# Nanobody mutations against a Lactococcus transcriptional regulator

The nanobody covered a surface of a Lactococcus transcriptional regulator formed by helices and a nearby turn between two strands, where aromatic and aliphatic side chains lay among polar groups. All structures and outcomes here were computed, and none was checked by experiment.

Target sequence, possibly a single domain of the protein: MKFNIINAIRTNNFNDPDIQNKLISSWNDNQNLVKEAFTMGKTVFGVYHEYESNYKGDYSFSIGIEDFLKGKYDCSSYAWKKYEIDTSDKLGILNTWKIIWDAEEKGNLTRIYDFDLEVYDPNGKIYILVAYR

Starting nanobody: QVQLQESGGGLVQPGGSLRLSCTASESLSDNTIMGWYRQISGKERELVARISSDGSLIDYSDSVKGRFTITRDNTKNTVYLQMNSLKRGDTAVYYCNAKSWGPFYAKAIWGQGTQVTVSS

Numbering runs sequentially along each chain, without an antibody scheme. The nanobody's CDR1 and CDR2 lay against the target helix carrying Lys35, Phe38 and Thr39, while CDR3 stretched from target Leu23 and Trp27 to the turn at Asp121 to Gly124. Each mutant was made from the best design so far and compared with it.

## Isoleucine in place of Pro103

Pro103, in the nanobody's CDR3, packed against target Ile24 and Trp27. The mutant was far inferior by the score and had no reliable pose. Isoleucine is also hydrophobic, so the loss may reflect the way proline's ring shaped the loop.

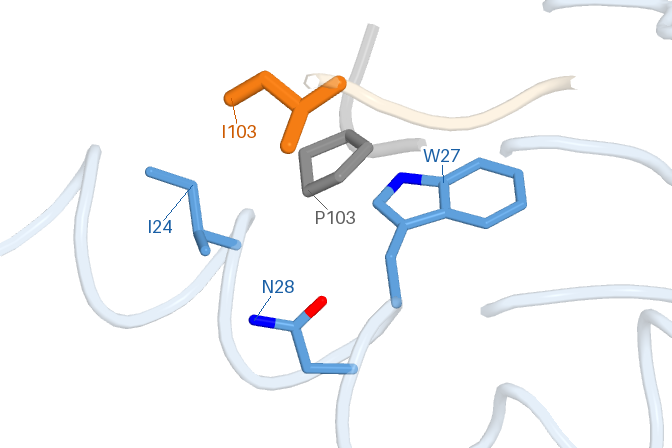
Isoleucine in place of Pro103, overlaid on the earlier pose near target Ile24 and Trp27, with the old side chain gray, the new one orange and target residues blue. Dashes in these pictures mark polar contacts in a single prediction; the text follows the consensus of the predictions, so the two can differ.

## Tyrosine in place of Ile33

Ile33 of CDR1 rested on target Phe38 and Thr39. The calculation strongly disfavored tyrosine and could not place the nanobody with confidence. The ring was probably too large for this spot against the helix.

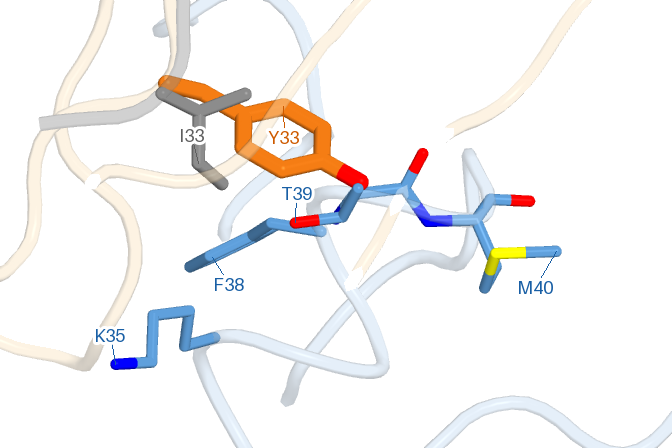
Tyrosine in place of Ile33, overlaid on the earlier pose by target Phe38 and Thr39.

## Tyrosine in place of Arg50, histidine in place of Ala108

Arg50 of CDR2 hydrogen-bonded to the backbone of target Thr39, and Ala108 of CDR3 grazed target Asn123 and Gly124. By the score the pair was far inferior, with no dependable pose. Loss of arginine's long-reaching donor group or crowding by histidine could each have been responsible.

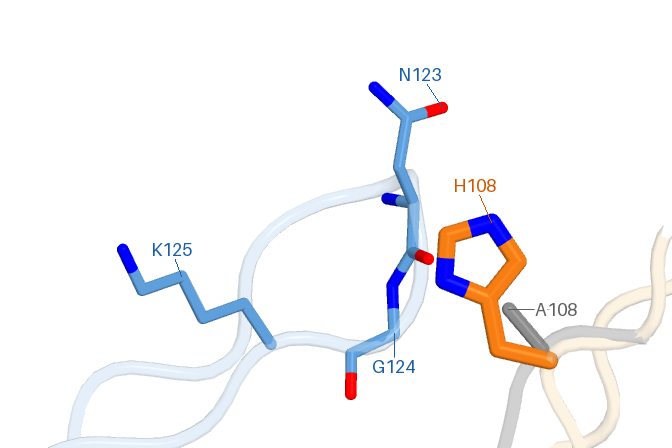
Histidine in place of Ala108, overlaid on the earlier pose by target Asn123 and Gly124.

## Serine in place of Ile33, phenylalanine in place of Ser52

The nanobody's Ile33 lay on target Phe38 and Thr39, and Ser52 of CDR2 also met Thr39. This mutant was heavily disfavored, and its placement was uncertain. It removed hydrophobic surface at one position and added bulk at the other, and either may have spoiled the fit.

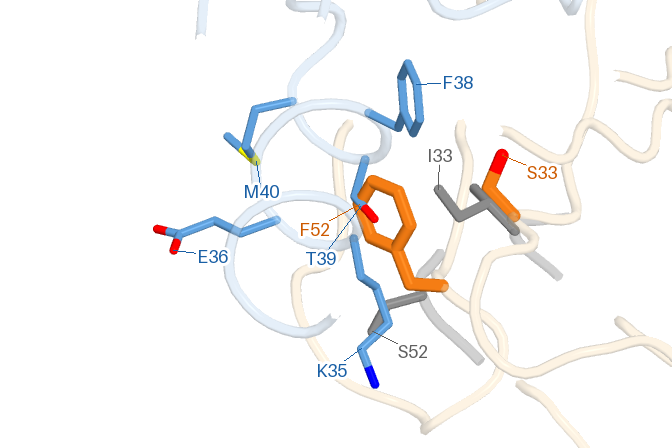
Serine in place of Ile33 and phenylalanine in place of Ser52, overlaid on the earlier pose by target Phe38 and Thr39.

## Aspartate in place of Ile33

Here a charged residue replaced the CDR1 isoleucine that touched target Phe38 and Thr39. The result was far inferior by the score, without a convincing pose. Burying a carboxylate against an aromatic face is costly, and together with the tyrosine result this suggested a need for a medium-sized nonpolar side chain.

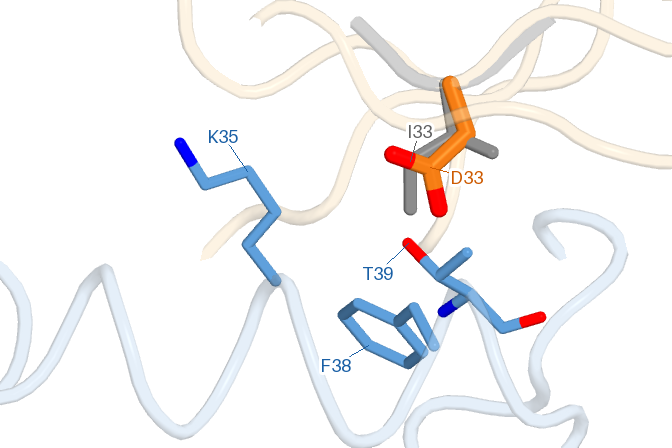
Aspartate in place of Ile33, overlaid on the earlier pose by target Lys35, Phe38 and Thr39.

## Threonine in place of Ile51, leucine in place of Asp59

In CDR2, Ile51 only brushed target Thr39, while Asp59 packed against target Met40. The calculation disfavored the combination and gave no trustworthy pose. Position 51 usually faces a nanobody's core, where threonine could weaken support for the loop, but this mutant alone could not separate the mutations.

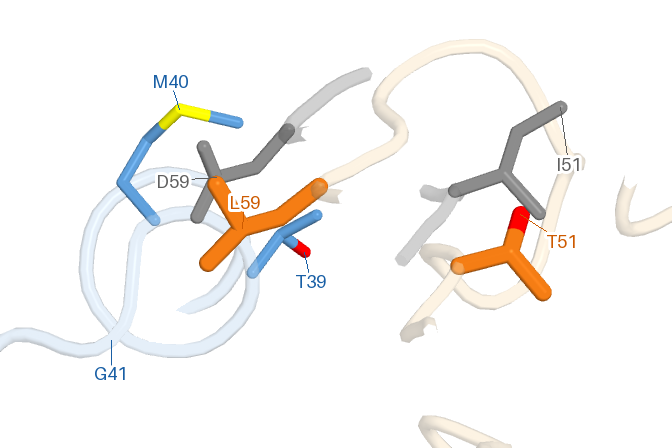
Threonine in place of Ile51 and leucine in place of Asp59, near target Thr39 and Met40.

## Glycine in place of Ser52, glutamate in place of Ser53

The nanobody's Ser52 sat against target Thr39, and Ser53 made slight contact with target Lys35. The score rated the mutant far inferior, and no firm pose emerged. Glycine may have loosened CDR2, or glutamate may have fitted poorly despite the nearby positive charge.

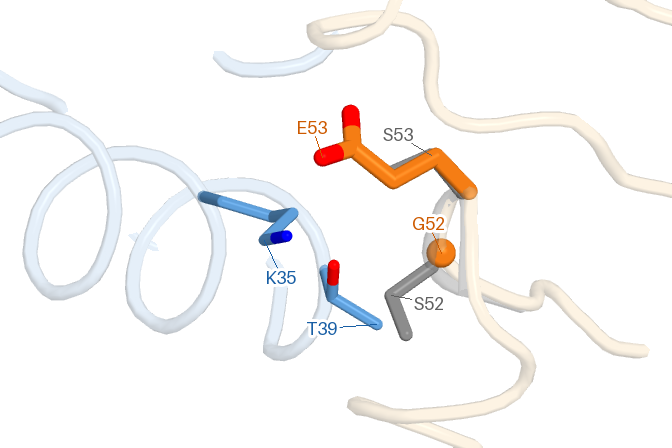
Glycine in place of Ser52 and glutamate in place of Ser53, overlaid on the earlier pose by target Lys35 and Thr39.

## Threonine in place of Ser53, histidine in place of Asp54

Both CDR2 residues faced target Lys35, Ser53 touching it lightly and Asp54 forming a salt bridge. These mutations were strongly disfavored, leaving the pose unresolved. Losing the charge pair was one possible cause, and branching at position 53 was another.

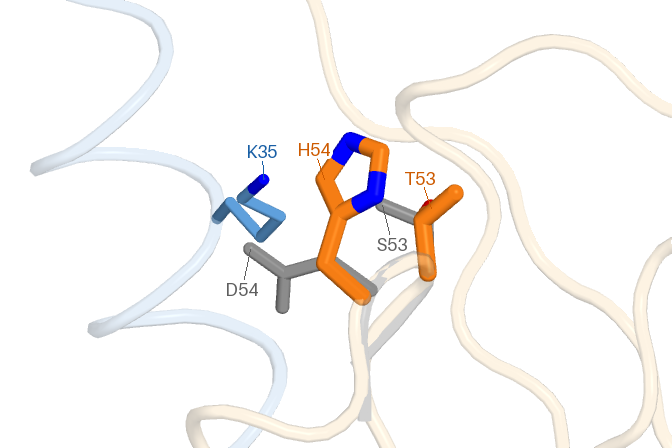
Threonine in place of Ser53 and histidine in place of Asp54, overlaid on the earlier pose by target Lys35.

## Isoleucine in place of Asn31

Asn31 of CDR1 hardly reached target Gln31. Isoleucine proved far inferior by the score and yielded no reliable pose. So faint an original contact did not explain the size of the loss.

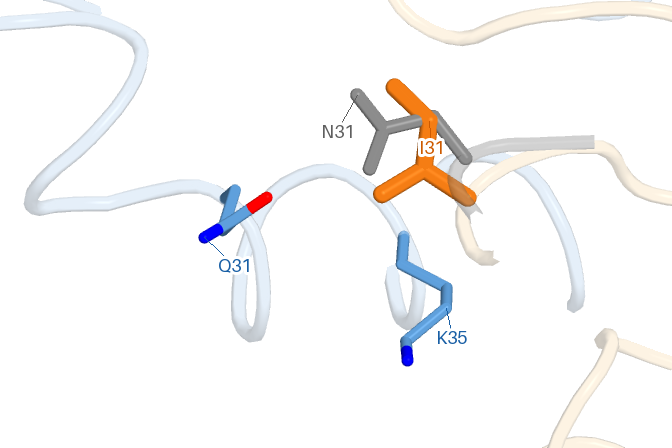
Isoleucine in place of Asn31, overlaid on the earlier pose by target Gln31 and Lys35.

## Tyrosine in place of Arg50, alanine in place of Lys99

The nanobody's Arg50 bonded to the backbone of target Thr39. Lys99 of CDR3 packed against target Phe38 and the turn, hydrogen-bonding to the backbone of Asp121 and Pro122. The calculation heavily disfavored this mutant and found no secure placement. Both mutations removed donors to the target backbone, which plausibly cost the nanobody its anchoring.

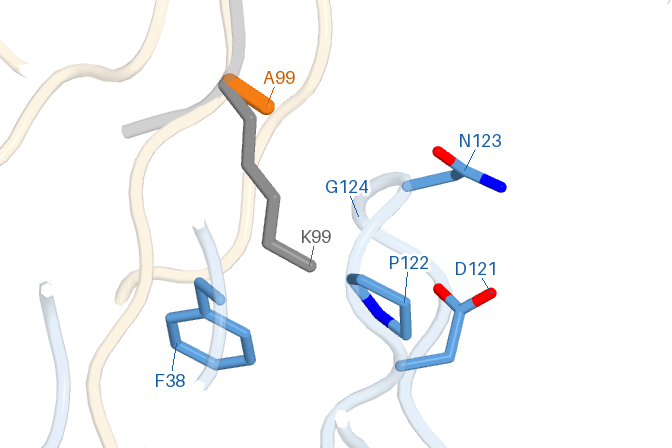
Alanine in place of Lys99, overlaid on the earlier pose by target Phe38 and Asp121 to Gly124.

## Leucine in place of Asp59

Asp59, the CDR2 residue against target Met40, was now changed alone. The mutant was superior by the score and became the best design so far. Leu59 kept the Met40 contact, and the nanobody's Arg50 gained packing against target Thr39. A nonpolar side chain probably suited methionine better than a carboxylate did. The result also pointed to Thr51 as the liability in the earlier pair.

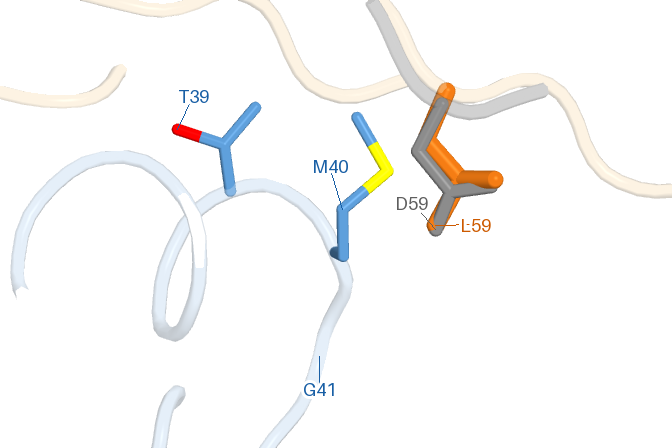
Leucine in place of Asp59, near target Thr39, Met40 and Gly41.

## Leucine in place of Asn97

Asn97, at the base of CDR3, had no consistent contact with the target. Leucine was strongly disfavored by the calculation, and the pose became uncertain. No lost contact accounted for this.

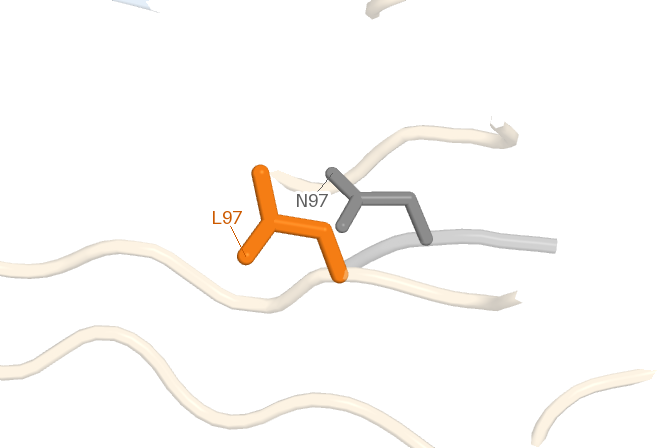
Leucine in place of Asn97, with no target residue close enough to be drawn.

## Asparagine in place of Lys99, leucine in place of Lys107

In the best design so far, Lys99 of CDR3 packed against target Phe38, Pro122 and Gly124 and bonded to the Asp121 backbone. Its neighbor Lys107 skimmed target Gly124. The mutant was far superior by the score, and both mutations were carried forward.

Asn99 retained Phe38 and hydrogen-bonded to the backbone of target Asp121, Pro122 and Gly124, while Leu107 lightly touched target Thr87 and Ile126. Elsewhere on the nanobody, Tyr37 gained a bond to the target's Pro122 backbone, Arg50 bonded to target Asn123, and Leu57 met target Lys35. The nanobody's Asp54 lost its salt bridge, and its Phe104 left target Trp27 and Phe61. A short amide, able to donate and accept hydrogen bonds, may have let the turn sit closer, although neither mutation was tested alone.

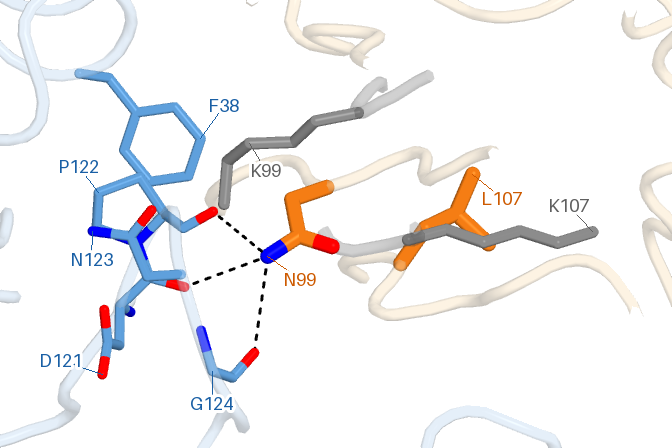
Asparagine in place of Lys99 and leucine in place of Lys107, with target Phe38 and Asp121 to Gly124.

## Phenylalanine in place of Arg50, glutamine in place of Gly102

The nanobody's Arg50 now linked the target's Thr39 backbone and Asn123 through hydrogen bonds, while Gly102 of CDR3 grazed target Trp27 and Tyr120. The calculation strongly disfavored the pair and offered no dependable pose. Phenylalanine could not make those bonds, and glutamine may have strained the loop beside Pro103.

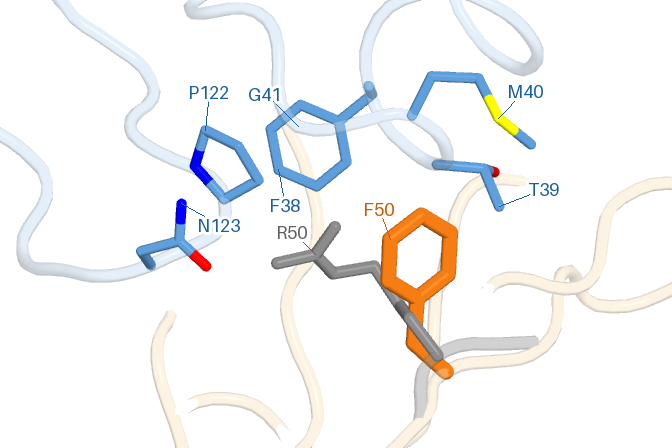
Phenylalanine in place of Arg50, overlaid on the earlier pose by target Thr39 and Asn123.

## Lysine in place of Trp101

Trp101 of CDR3 nestled among target Trp27, Val34, Lys35, Phe38 and Tyr120. By the score, lysine was far inferior, and the nanobody could not be placed reliably. A slender charged chain was presumably a poor substitute for the broad indole in this largely hydrophobic pocket.

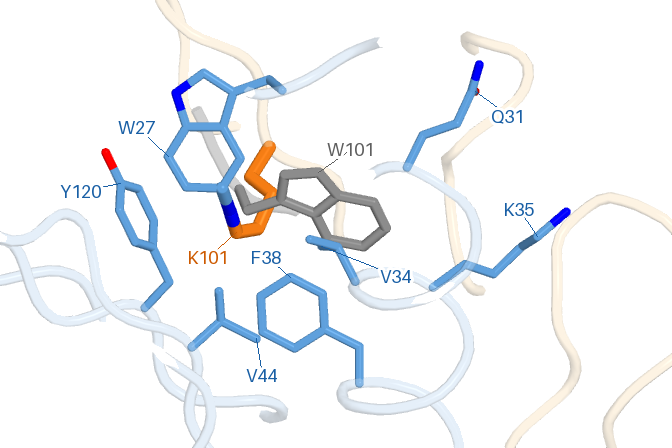
Lysine in place of Trp101, among target Trp27, Val34, Lys35, Phe38 and Tyr120.

## Leucine in place of Ala108

Ala108 of CDR3 now packed against target Ile126. Enlarging it was heavily disfavored and left the pose in doubt. There was probably room for little more than a methyl group, consistent with the earlier mutant containing His108.

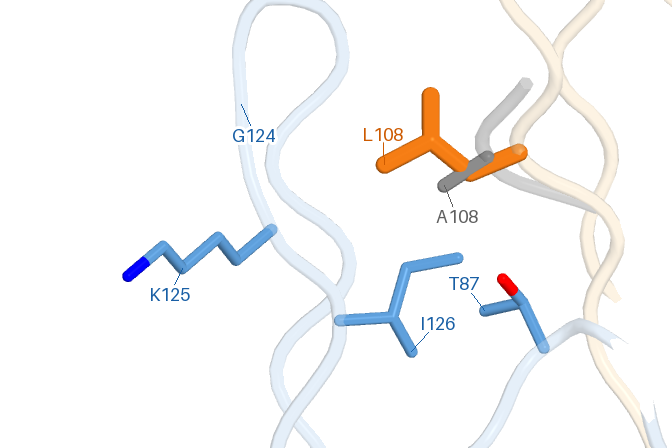
Leucine in place of Ala108, near target Gly124, Lys125 and Ile126.

## Leucine in place of Asn97, alongside Asn99 and Leu107

With the nanobody's Asn99 and Leu107 present, its Asn97 just reached target Pro122. The calculation favored leucine, making this mutant the best design so far. Leu97 packed against target Asn123 and Gly124. The nanobody's Asp54 regained its salt bridge with target Lys35, and Asn99 traded its bond to the target's Pro122 backbone for packing against that residue. The same mutation had been strongly disfavored earlier, so the intervening CDR3 changes had probably brought the turn within leucine's reach.

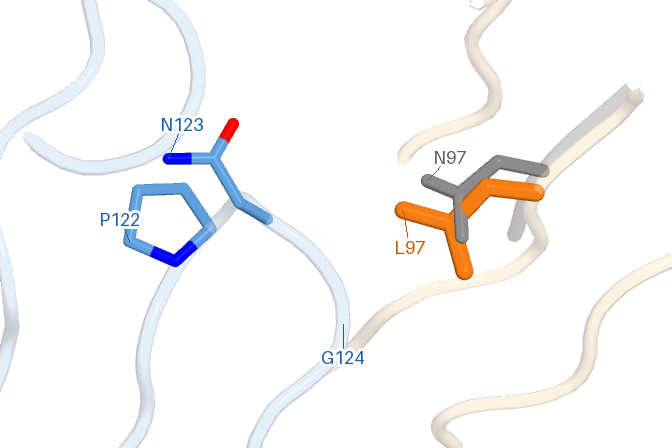
Leucine in place of Asn97, near target Pro122, Asn123 and Gly124.

## Proline in place of Ser52

Ser52 of CDR2 by now rested against target Lys35. The mutant was about level by the score, and serine was retained. Pro52 kept that contact. The nanobody's Asp54 gained packing and its Ser56 a hydrogen bond with the same lysine, while Leu57 lost touch with it. These shifts apparently balanced out, suggesting that the serine hydroxyl was dispensable.

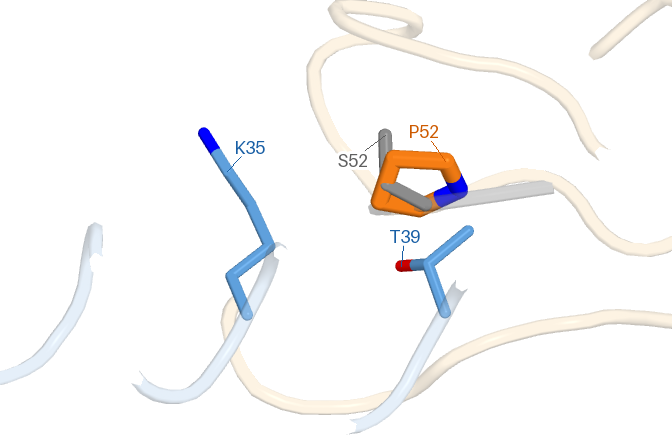
Proline in place of Ser52, near target Lys35 and Thr39.

## The resulting design and what the target wanted

The best design overall carried leucine in place of Asp59, Asn97 and Lys107, and asparagine in place of Lys99. It was far superior to the start by the score, with a confidently predicted interface.

Its sequence: QVQLQESGGGLVQPGGSLRLSCTASESLSDNTIMGWYRQISGKERELVARISSDGSLILYSDSVKGRFTITRDNTKNTVYLQMNSLKRGDTAVYYCLANSWGPFYALAIWGQGTQVTVSS

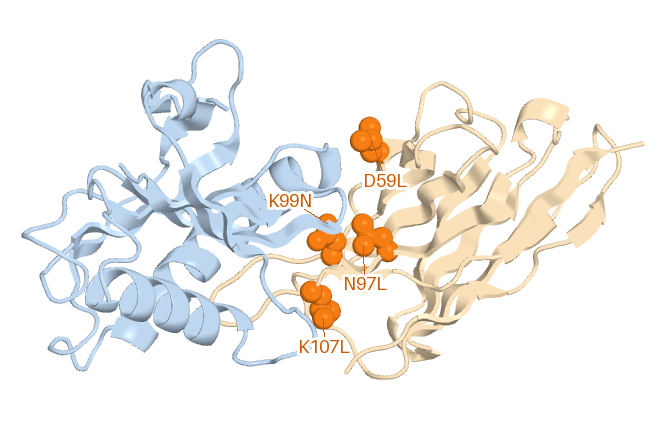
The whole final complex, with the target pale blue, the nanobody pale orange and side chains that differ from the start as orange spheres.

On the helices, the predictions favored hydrophobic side chains of fitting size. The nanobody's Trp101 filled the pocket between target Trp27 and Phe38, Pro103 and Phe104 covered target Leu23 and Ile24, Ile33 met target Phe38, and Leu59 met target Met40. The nanobody's Asp54 paired with target Lys35, although one strongly favored mutant lacked that bridge.

At the target's turn, the predictions favored hydrogen-bonding groups with close packing beside them. The nanobody's Asn99, introduced with Leu107, bonded to the backbone of target Gly124, and Tyr37 bonded to target Pro122 and Asn123. Its Arg50 joined target Asn123 to the Thr39 backbone, and its small Ala108 fitted against target Gly124 and Ile126. Leucine at nanobody position 97 helped only once positions 99 and 107 had changed.

The calculations argued against tyrosine or aspartate at nanobody position 33, lysine at 101, isoleucine at 31 or 103, and added bulk at 108. Every mutant with an aromatic residue in place of Arg50 was also disfavored, though each carried a second mutation.